A histidine in a loop, just past a leucine-rich helix, marks this site on an archaeal methyltransferase domain-containing protein. The binder is a nanobody of 122 residues. Everything said here about structures and binding comes from computational prediction, not measurement.

Target sequence: MFPSDPLQAPLWAVLASLTHARRIMEVGCGHGYTAAVMASAAGPDCCVDTIQEDPDHASLAEQSFEQRGLSARIRVLRGRGQNVLPRLKSRYDIVFPDGDWREYPGYIPYLRRLTRPGSIVVTANLNPLFGGWGGRLPGKQAIQTYLTRLARDPHFRTYVVPGEWH

Starting nanobody: QVQLQESGGGLVQAGGSLRLSCAVSGSISGILRMDWYRQAPGKQRELVASLAINGLTKYADSVKGRFTITRDNAKNTVYLQMNSLKPEDTAVYYCHALSLNFSGGFSLDHYWGQGTQVTVSS

Here is the predicted structure of the unmutated complex.
């Protein structure tokens, strides 16, 4: 989904800068644009881990990071999110799920472990809730489950920020 | 609506210490960062210390090692401990809050206190 990435990248890049973030986890590297923007906006003390399951996309992302001088600060973690997240030992200042929204409910136990008080979780790709054709898109229930469980979880304070409808 | 009230300023000799307080009230749930700024006469306001919601801090080079920003969440109060004070630290010190507001979308709001005078004599 291309239309949401540029708008969301400025928001959580701004959040990384404003909160002095030093460790960022992105789930869903894409082509690396978002991770590069985050590392650049947060400054030289910030490192980004980004998960990419597609080996070709991972290689393209690493190539882009090298061309931008960011290879020392952005690490591509190869594999599926559900396989990589359980092995991570670090705590992050920002965690950014931006991948397959059908997997989002399964991420919740790892969000608790990978964050600390004051960490920010920014979840992207929620468009099926807001632009639904017919109301029963694949994975809409997974997004609703994710949001409901986070909203009821005392470890999180959850806000949903809808875009304007056209 | 965040309201900030500074206290703890005053006159102190060089080498001395002061602790500034900033009491925070109102809609505090969206605050991302609390800062201390200072402004000496005839100079631009400058960032002195910053404390983000995640607990991470930043300091101006001129105060590193001498000033410490902390927070007491039970009292909704942010502190600036100022040690080894120098005459060049003389300024009005301002508390600042940076807040996310989600009403009608999102926006980034700035809140300022009225300031407290710190005077360091030689």

Numbering is sequential along each chain and follows no antibody scheme. Initially, the binder's CDR2 loop lies around that histidine, target His20, while CDR1 and CDR3 meet the helix's Leu11, Leu15 and Leu18. Each mutant is made from, and compared with, the best design so far, called the current lead.

## Mutant 1

If I introduce Leu98Ile in CDR3, does predicted binding go down?

Result: No, it is predicted to rise, and this mutant becomes the current lead. Both side chains rest against target Leu18. Isoleucine branches closer to the backbone and may fit better, but the contacts alone do not explain the gain.

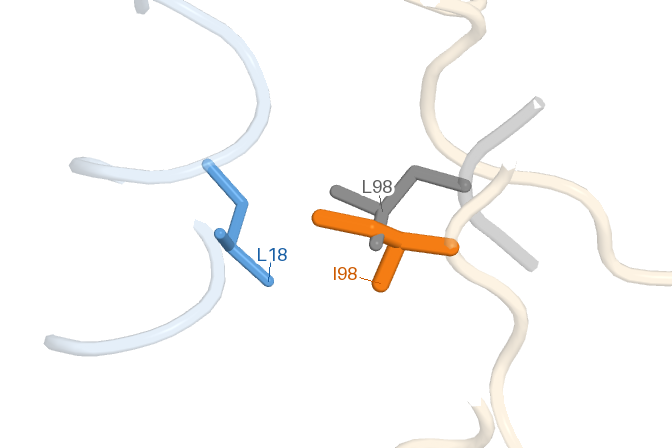
Leu98Ile beside target Leu18, with the old side chain gray, the new one orange and the target blue. Only one of the repeated predictions is pictured each time, with dashes for its possible hydrogen bonds; a bond that most other predictions lack is treated as absent in the text.

## Mutant 2

Are Ser50Arg and Ile53Ser, both in CDR2, likely to make the binder stickier?

Result: No, it is predicted to be far less sticky. In the current lead, Ser50 hydrogen-bonds to target His20 and Ile53 lies against target Gly118. The mutant cannot be placed reliably. Arginine may crowd the histidine, or serine may sacrifice nonpolar contact, but these effects cannot be separated.

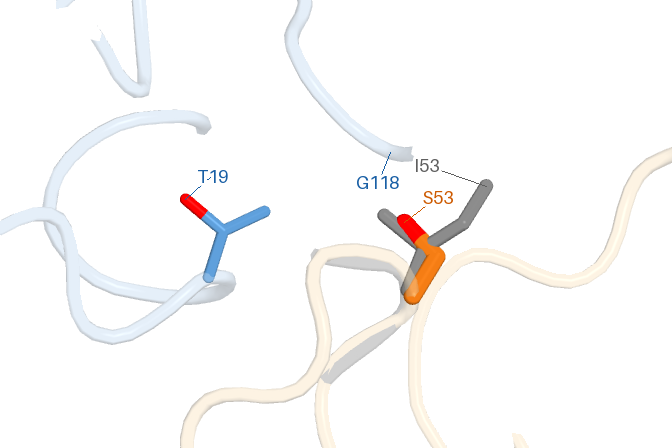
Ile53Ser near target Thr19 and Gly118, with the mutant laid onto the earlier pose.

## Mutant 3

How would you categorise Leu108Val in CDR3: predicted to enhance affinity, reduce it or leave it alone?

Result: Predicted to reduce it. Leu108 touches target Leu7 and Leu18, whereas valine meets target Ser40 and Ala41 in a different pose. The shorter side chain probably cannot bridge the leucines.

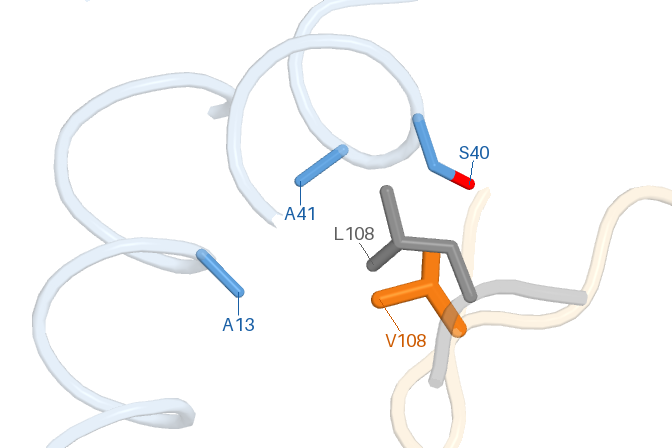
Leu108Val with target Ala13, Ser40 and Ala41, the old binder laid onto the new pose.

## Mutant 4

Would you expect Leu56Lys and Lys58Tyr in CDR2 to help the binder engage?

Result: No, they are expected to hinder it greatly. Leu56 lies against target His20 and Arg22. In a shifted pose, Lys56 keeps the arginine contact and forms a salt bridge with target Asp93, but approaches the positive target Arg116. Tyr58 touches target His20, as Lys58 does. Repulsion may outweigh the salt bridge, though either change could be responsible.

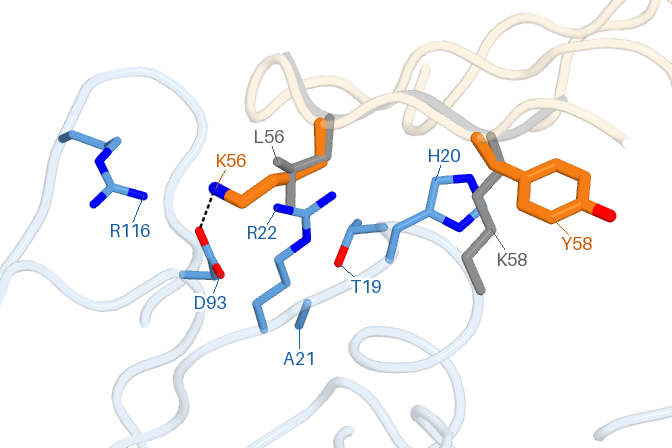
Leu56Lys and Lys58Tyr around target His20, Arg22, Asp93 and Arg116.

## Mutant 5

Leu32Tyr in CDR1 with Phe102Ala in CDR3: good idea or bad idea?

Result: Bad idea; predicted binding drops sharply. Leu32 contacts target Leu15, and Phe102 covers target Tyr159 and Val161. No dependable pose emerges for the mutant. Tyrosine may be too bulky beside the helix, alanine too small to cover its patch, or both.

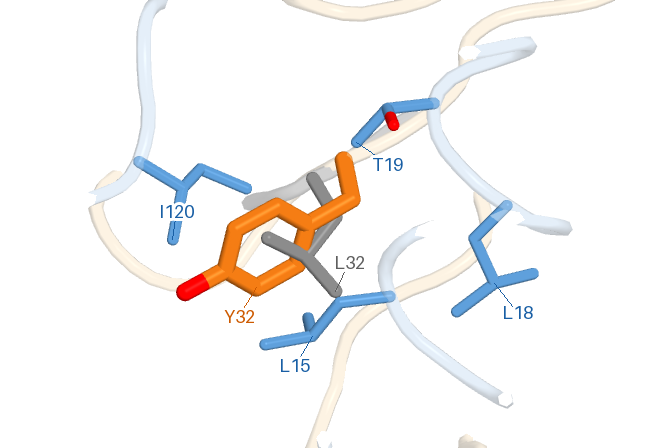
Leu32Tyr with target Leu15, Leu18, Thr19 and Ile120.

## Mutant 6

What would you expect if Leu56Gly were applied to CDR2?

Result: Expect roughly unchanged binding, so the current lead stays. Glycine gives up target Arg22 and only grazes His20. Elsewhere, binder Ser50 settles against that histidine, while binder Leu100 loses target Leu15. Leucine's bulk at position 56 apparently contributes little.

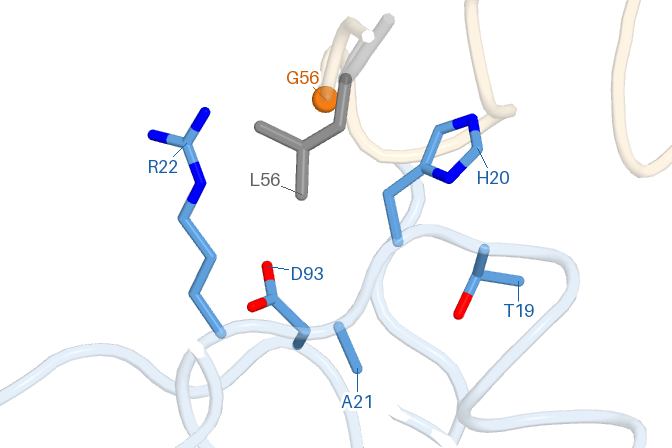
Leu56Gly near target His20, Arg22 and Asp93.

## Mutant 7

If I introduce Ala52Tyr and Lys58Thr in CDR2, does modelled binding fall?

Result: Yes, modelled binding falls steeply. Ala52 sits against target Thr19 and His20, and Lys58 also touches the histidine. The mutant's placement is uncertain. A ring may not fit where a methyl group sits, although shortening residue 58 could also matter.

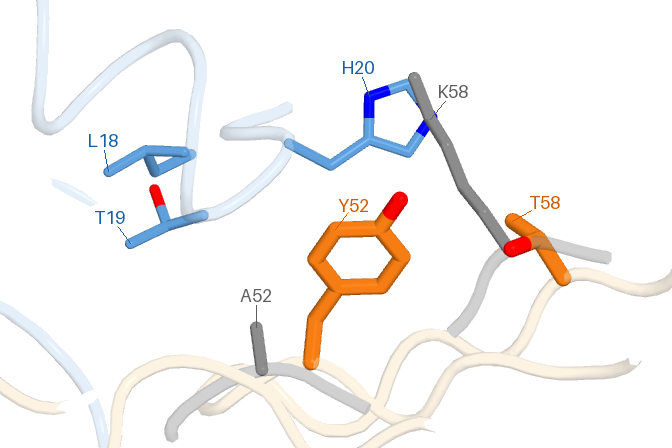
Ala52Tyr and Lys58Thr beside target Leu18, Thr19 and His20.

## Mutant 8

Is Ser107Thr in CDR3 likely to make the binder stickier?

Result: No, predicted binding is about the same, and the change is not kept. Serine has no consistent partner, whereas threonine meets target Ser4, Asp5 and Pro6. Binder Asp109 gains a hydrogen bond to target Ser4, but binder Leu100 loses target Leu15, so gains and losses may cancel.

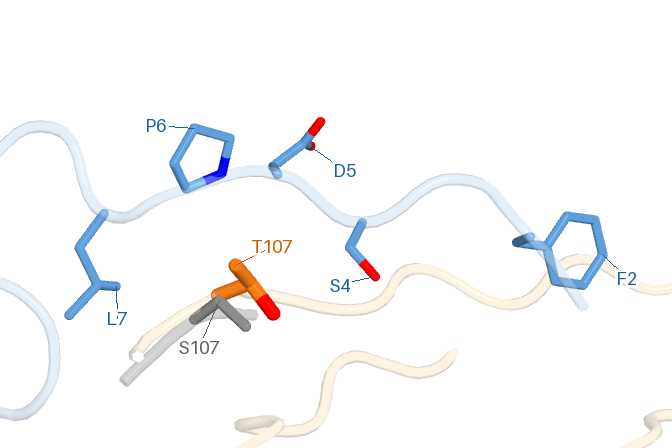
Ser107Thr alongside target Ser4, Asp5 and Pro6.

## Mutant 9

Is Gly105Tyr in CDR3 predicted to be affinity-enhancing, affinity-reducing or affinity-neutral?

Result: Affinity-neutral in the prediction, so glycine stays. Glycine brushes target Val161 and Pro162, while tyrosine reaches target Leu7 and Glu164. The contacts do not explain why the added ring brings no benefit.

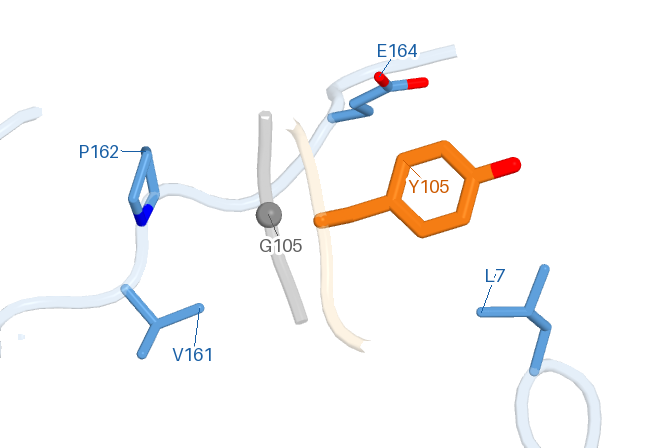
Gly105Tyr among target Leu7, Val161, Pro162 and Glu164.

## Mutant 10

Would you expect Leu100Tyr and Phe106Thr in CDR3 to help engagement?

Result: No, computed engagement is much poorer. Binder residue 100 moves from target Leu15 to Leu11 and Val14. Phe106 contacts target Leu7, Leu11 and Val161, but threonine meets target Gln8 and Ala9 instead. A small polar residue plausibly suits that hydrophobic cluster poorly, though the tyrosine may share the blame.

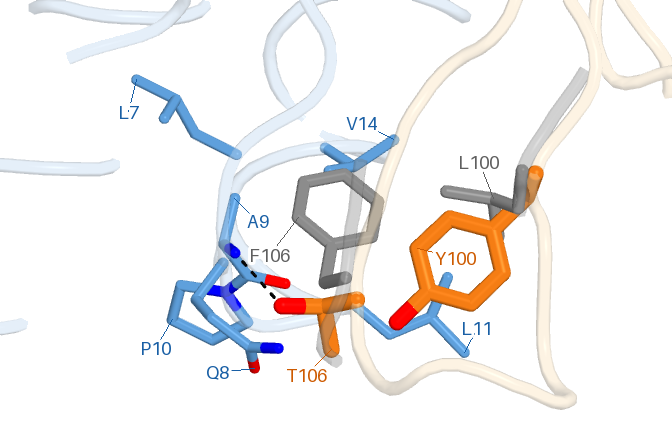
Phe106Thr and Leu100Tyr with target Leu7, Gln8, Ala9, Leu11 and Val14, the old binder laid onto the new pose.

## Mutant 11

Leu100Ile with Phe106Ile in CDR3: good idea or bad idea?

Result: Good idea; predicted affinity rises, and both changes enter the current lead. Ile106 keeps phenylalanine's contacts with target Leu7, Leu11 and Val161, adding a backbone-to-backbone hydrogen bond with Leu7. Ile100 leaves target Leu15 and only skims Leu11. Binder Trp112 gains target Phe2, while binder Leu32 loses target Leu15. Isoleucine at 106 may favor an extended backbone while remaining hydrophobic, unlike threonine, but neither change is tested alone.

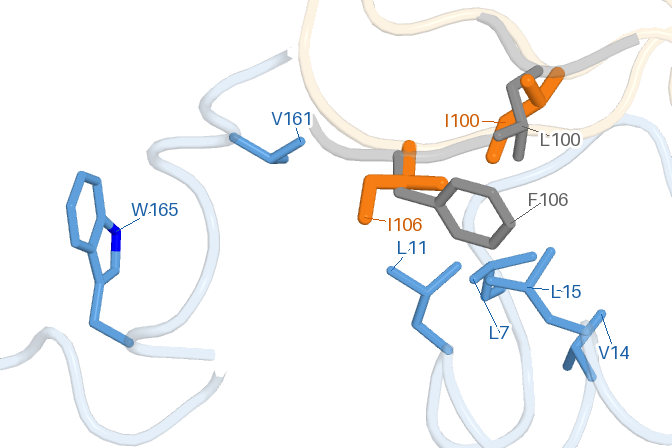
Phe106Ile and Leu100Ile with target Leu7, Leu11, Leu15 and Val161.

## Mutant 12

What would you expect from Ala52Asn in CDR2 together with Leu108Thr in CDR3?

Result: Expect much weaker binding. Ala52 adjoins target Thr19, and Leu108 spans target Leu7 and Leu18. The mutant has no trustworthy pose. Enlarging residue 52 and shortening residue 108 each echo an earlier setback, so either could be the cause.

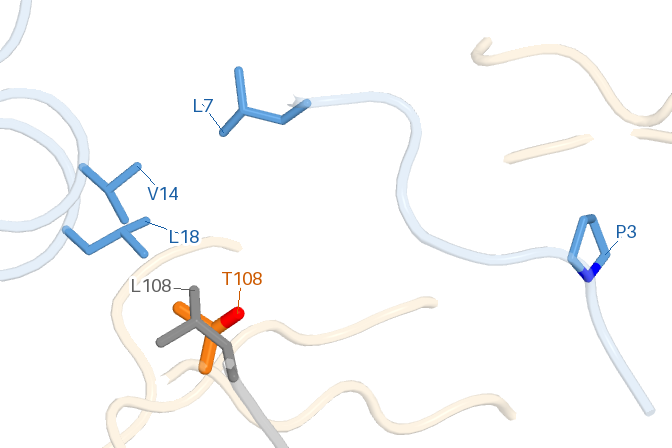
Leu108Thr with target Pro3, Leu7, Val14 and Leu18.

## Mutant 13

If I introduce Leu56Asn in CDR2, does predicted binding go down?

Result: No, predicted binding goes up, making this the current lead. Asparagine retains contact with target His20 and Arg22 while hydrogen-bonding to the His20 backbone and to target Asp93. Binder Thr57 adds a backbone hydrogen bond to target Arg22. A neutral amide seems to suit this polar patch, offering bonds that leucine and glycine cannot, without lysine's charge.

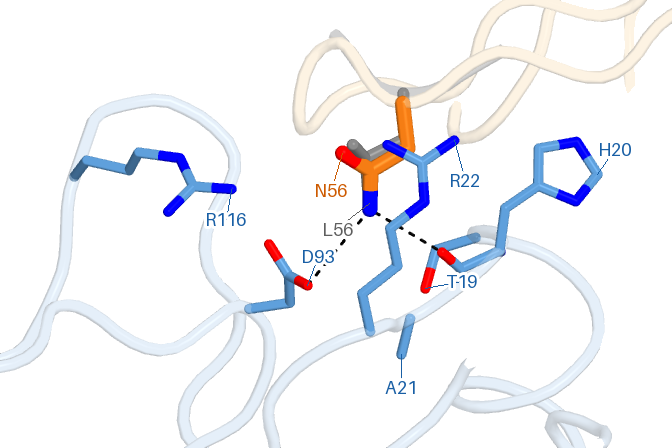
Leu56Asn among target His20, Arg22, Asp93 and Arg116.

## Mutant 14

Is Phe102Leu in CDR3 likely to make the binder stickier?

Result: No, modelled binding holds steady, and phenylalanine stays. Its ring rests on target Tyr159 and Val161, whereas leucine scarcely reaches Tyr159. The aromatic contact therefore appears dispensable.

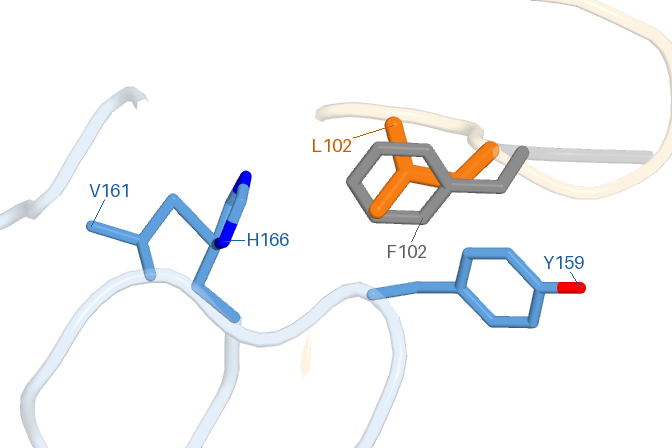
Phe102Leu near target Tyr159, Val161 and His166.

## Mutant 15

How would you categorise the predicted effect of Arg33Tyr in CDR1: enhancing, reducing or neutral?

Result: Strongly affinity-reducing, as computed. Arg33 lies against target His20, and with tyrosine no convincing arrangement is found. A rigid ring may be unable to replace the long, flexible, charged side chain.

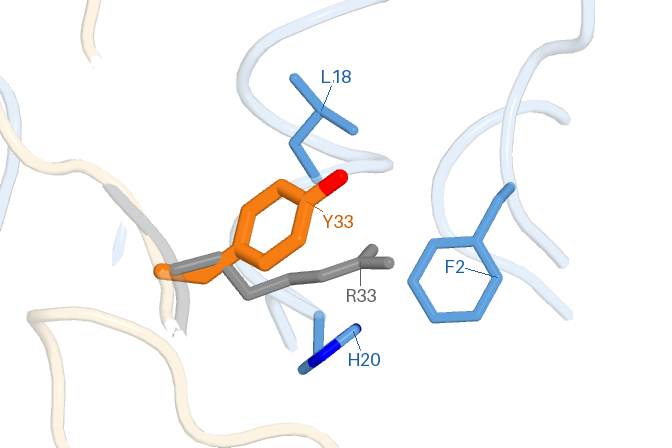
Arg33Tyr with target Phe2, Leu18 and His20.

## Mutant 16

Would you expect Ser29Gln in CDR1 to help the binder engage?

Result: No, predicted engagement seems unaffected, and serine stays. Serine makes only glancing contact with target Arg157, while glutamine hydrogen-bonds to it through both backbone and side chain. These bonds may merely replace bonds to water.

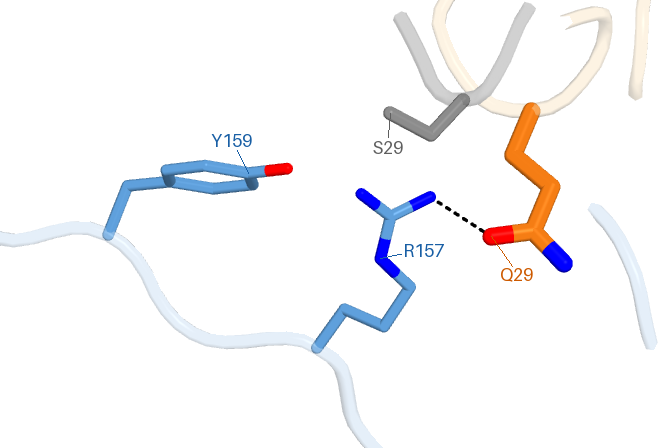
Ser29Gln beside target Arg157 and Tyr159.

## The resulting design

The best design overall is mutant 13, carrying Leu56Asn, Leu98Ile, Leu100Ile and Phe106Ile. It is predicted to bind far better than the starting nanobody, with moderate confidence in the modelled interface.

Final sequence: QVQLQESGGGLVQAGGSLRLSCAVSGSISGILRMDWYRQAPGKQRELVASLAINGNTKYADSVKGRFTITRDNAKNTVYLQMNSLKPEDTAVYYCHAISINFSGGISLDHYWGQGTQVTVSS

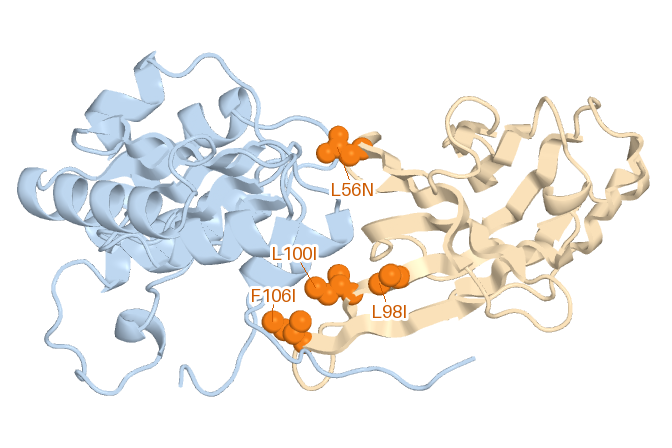
The final complex, with the target pale blue, the binder pale orange and side chains that differ from the start as orange spheres.

## What this target wants

Around target Thr19 and His20, the predictions favor keeping binder Arg33, the small Ser50 and Ala52, and their neighbors Ile53 and Lys58, although only Arg33 is tested alone. At binder position 56 they favor a neutral hydrogen-bonding side chain that reaches target Asp93 and the His20 backbone.

Against target Leu7, Leu11 and Leu18, they favor branched hydrophobic residues: binder Ile98, Leu108 and Ile106, the last introduced together with Ile100.

The predictions argue against shortening binder residue 108 or placing tyrosine at 33. Less certainly, they discourage bulk at 50 and 52, positive charge at 56 and a small polar residue at 106. Extra contacts at binder positions 29, 105 and 107 bring no clear predicted gain.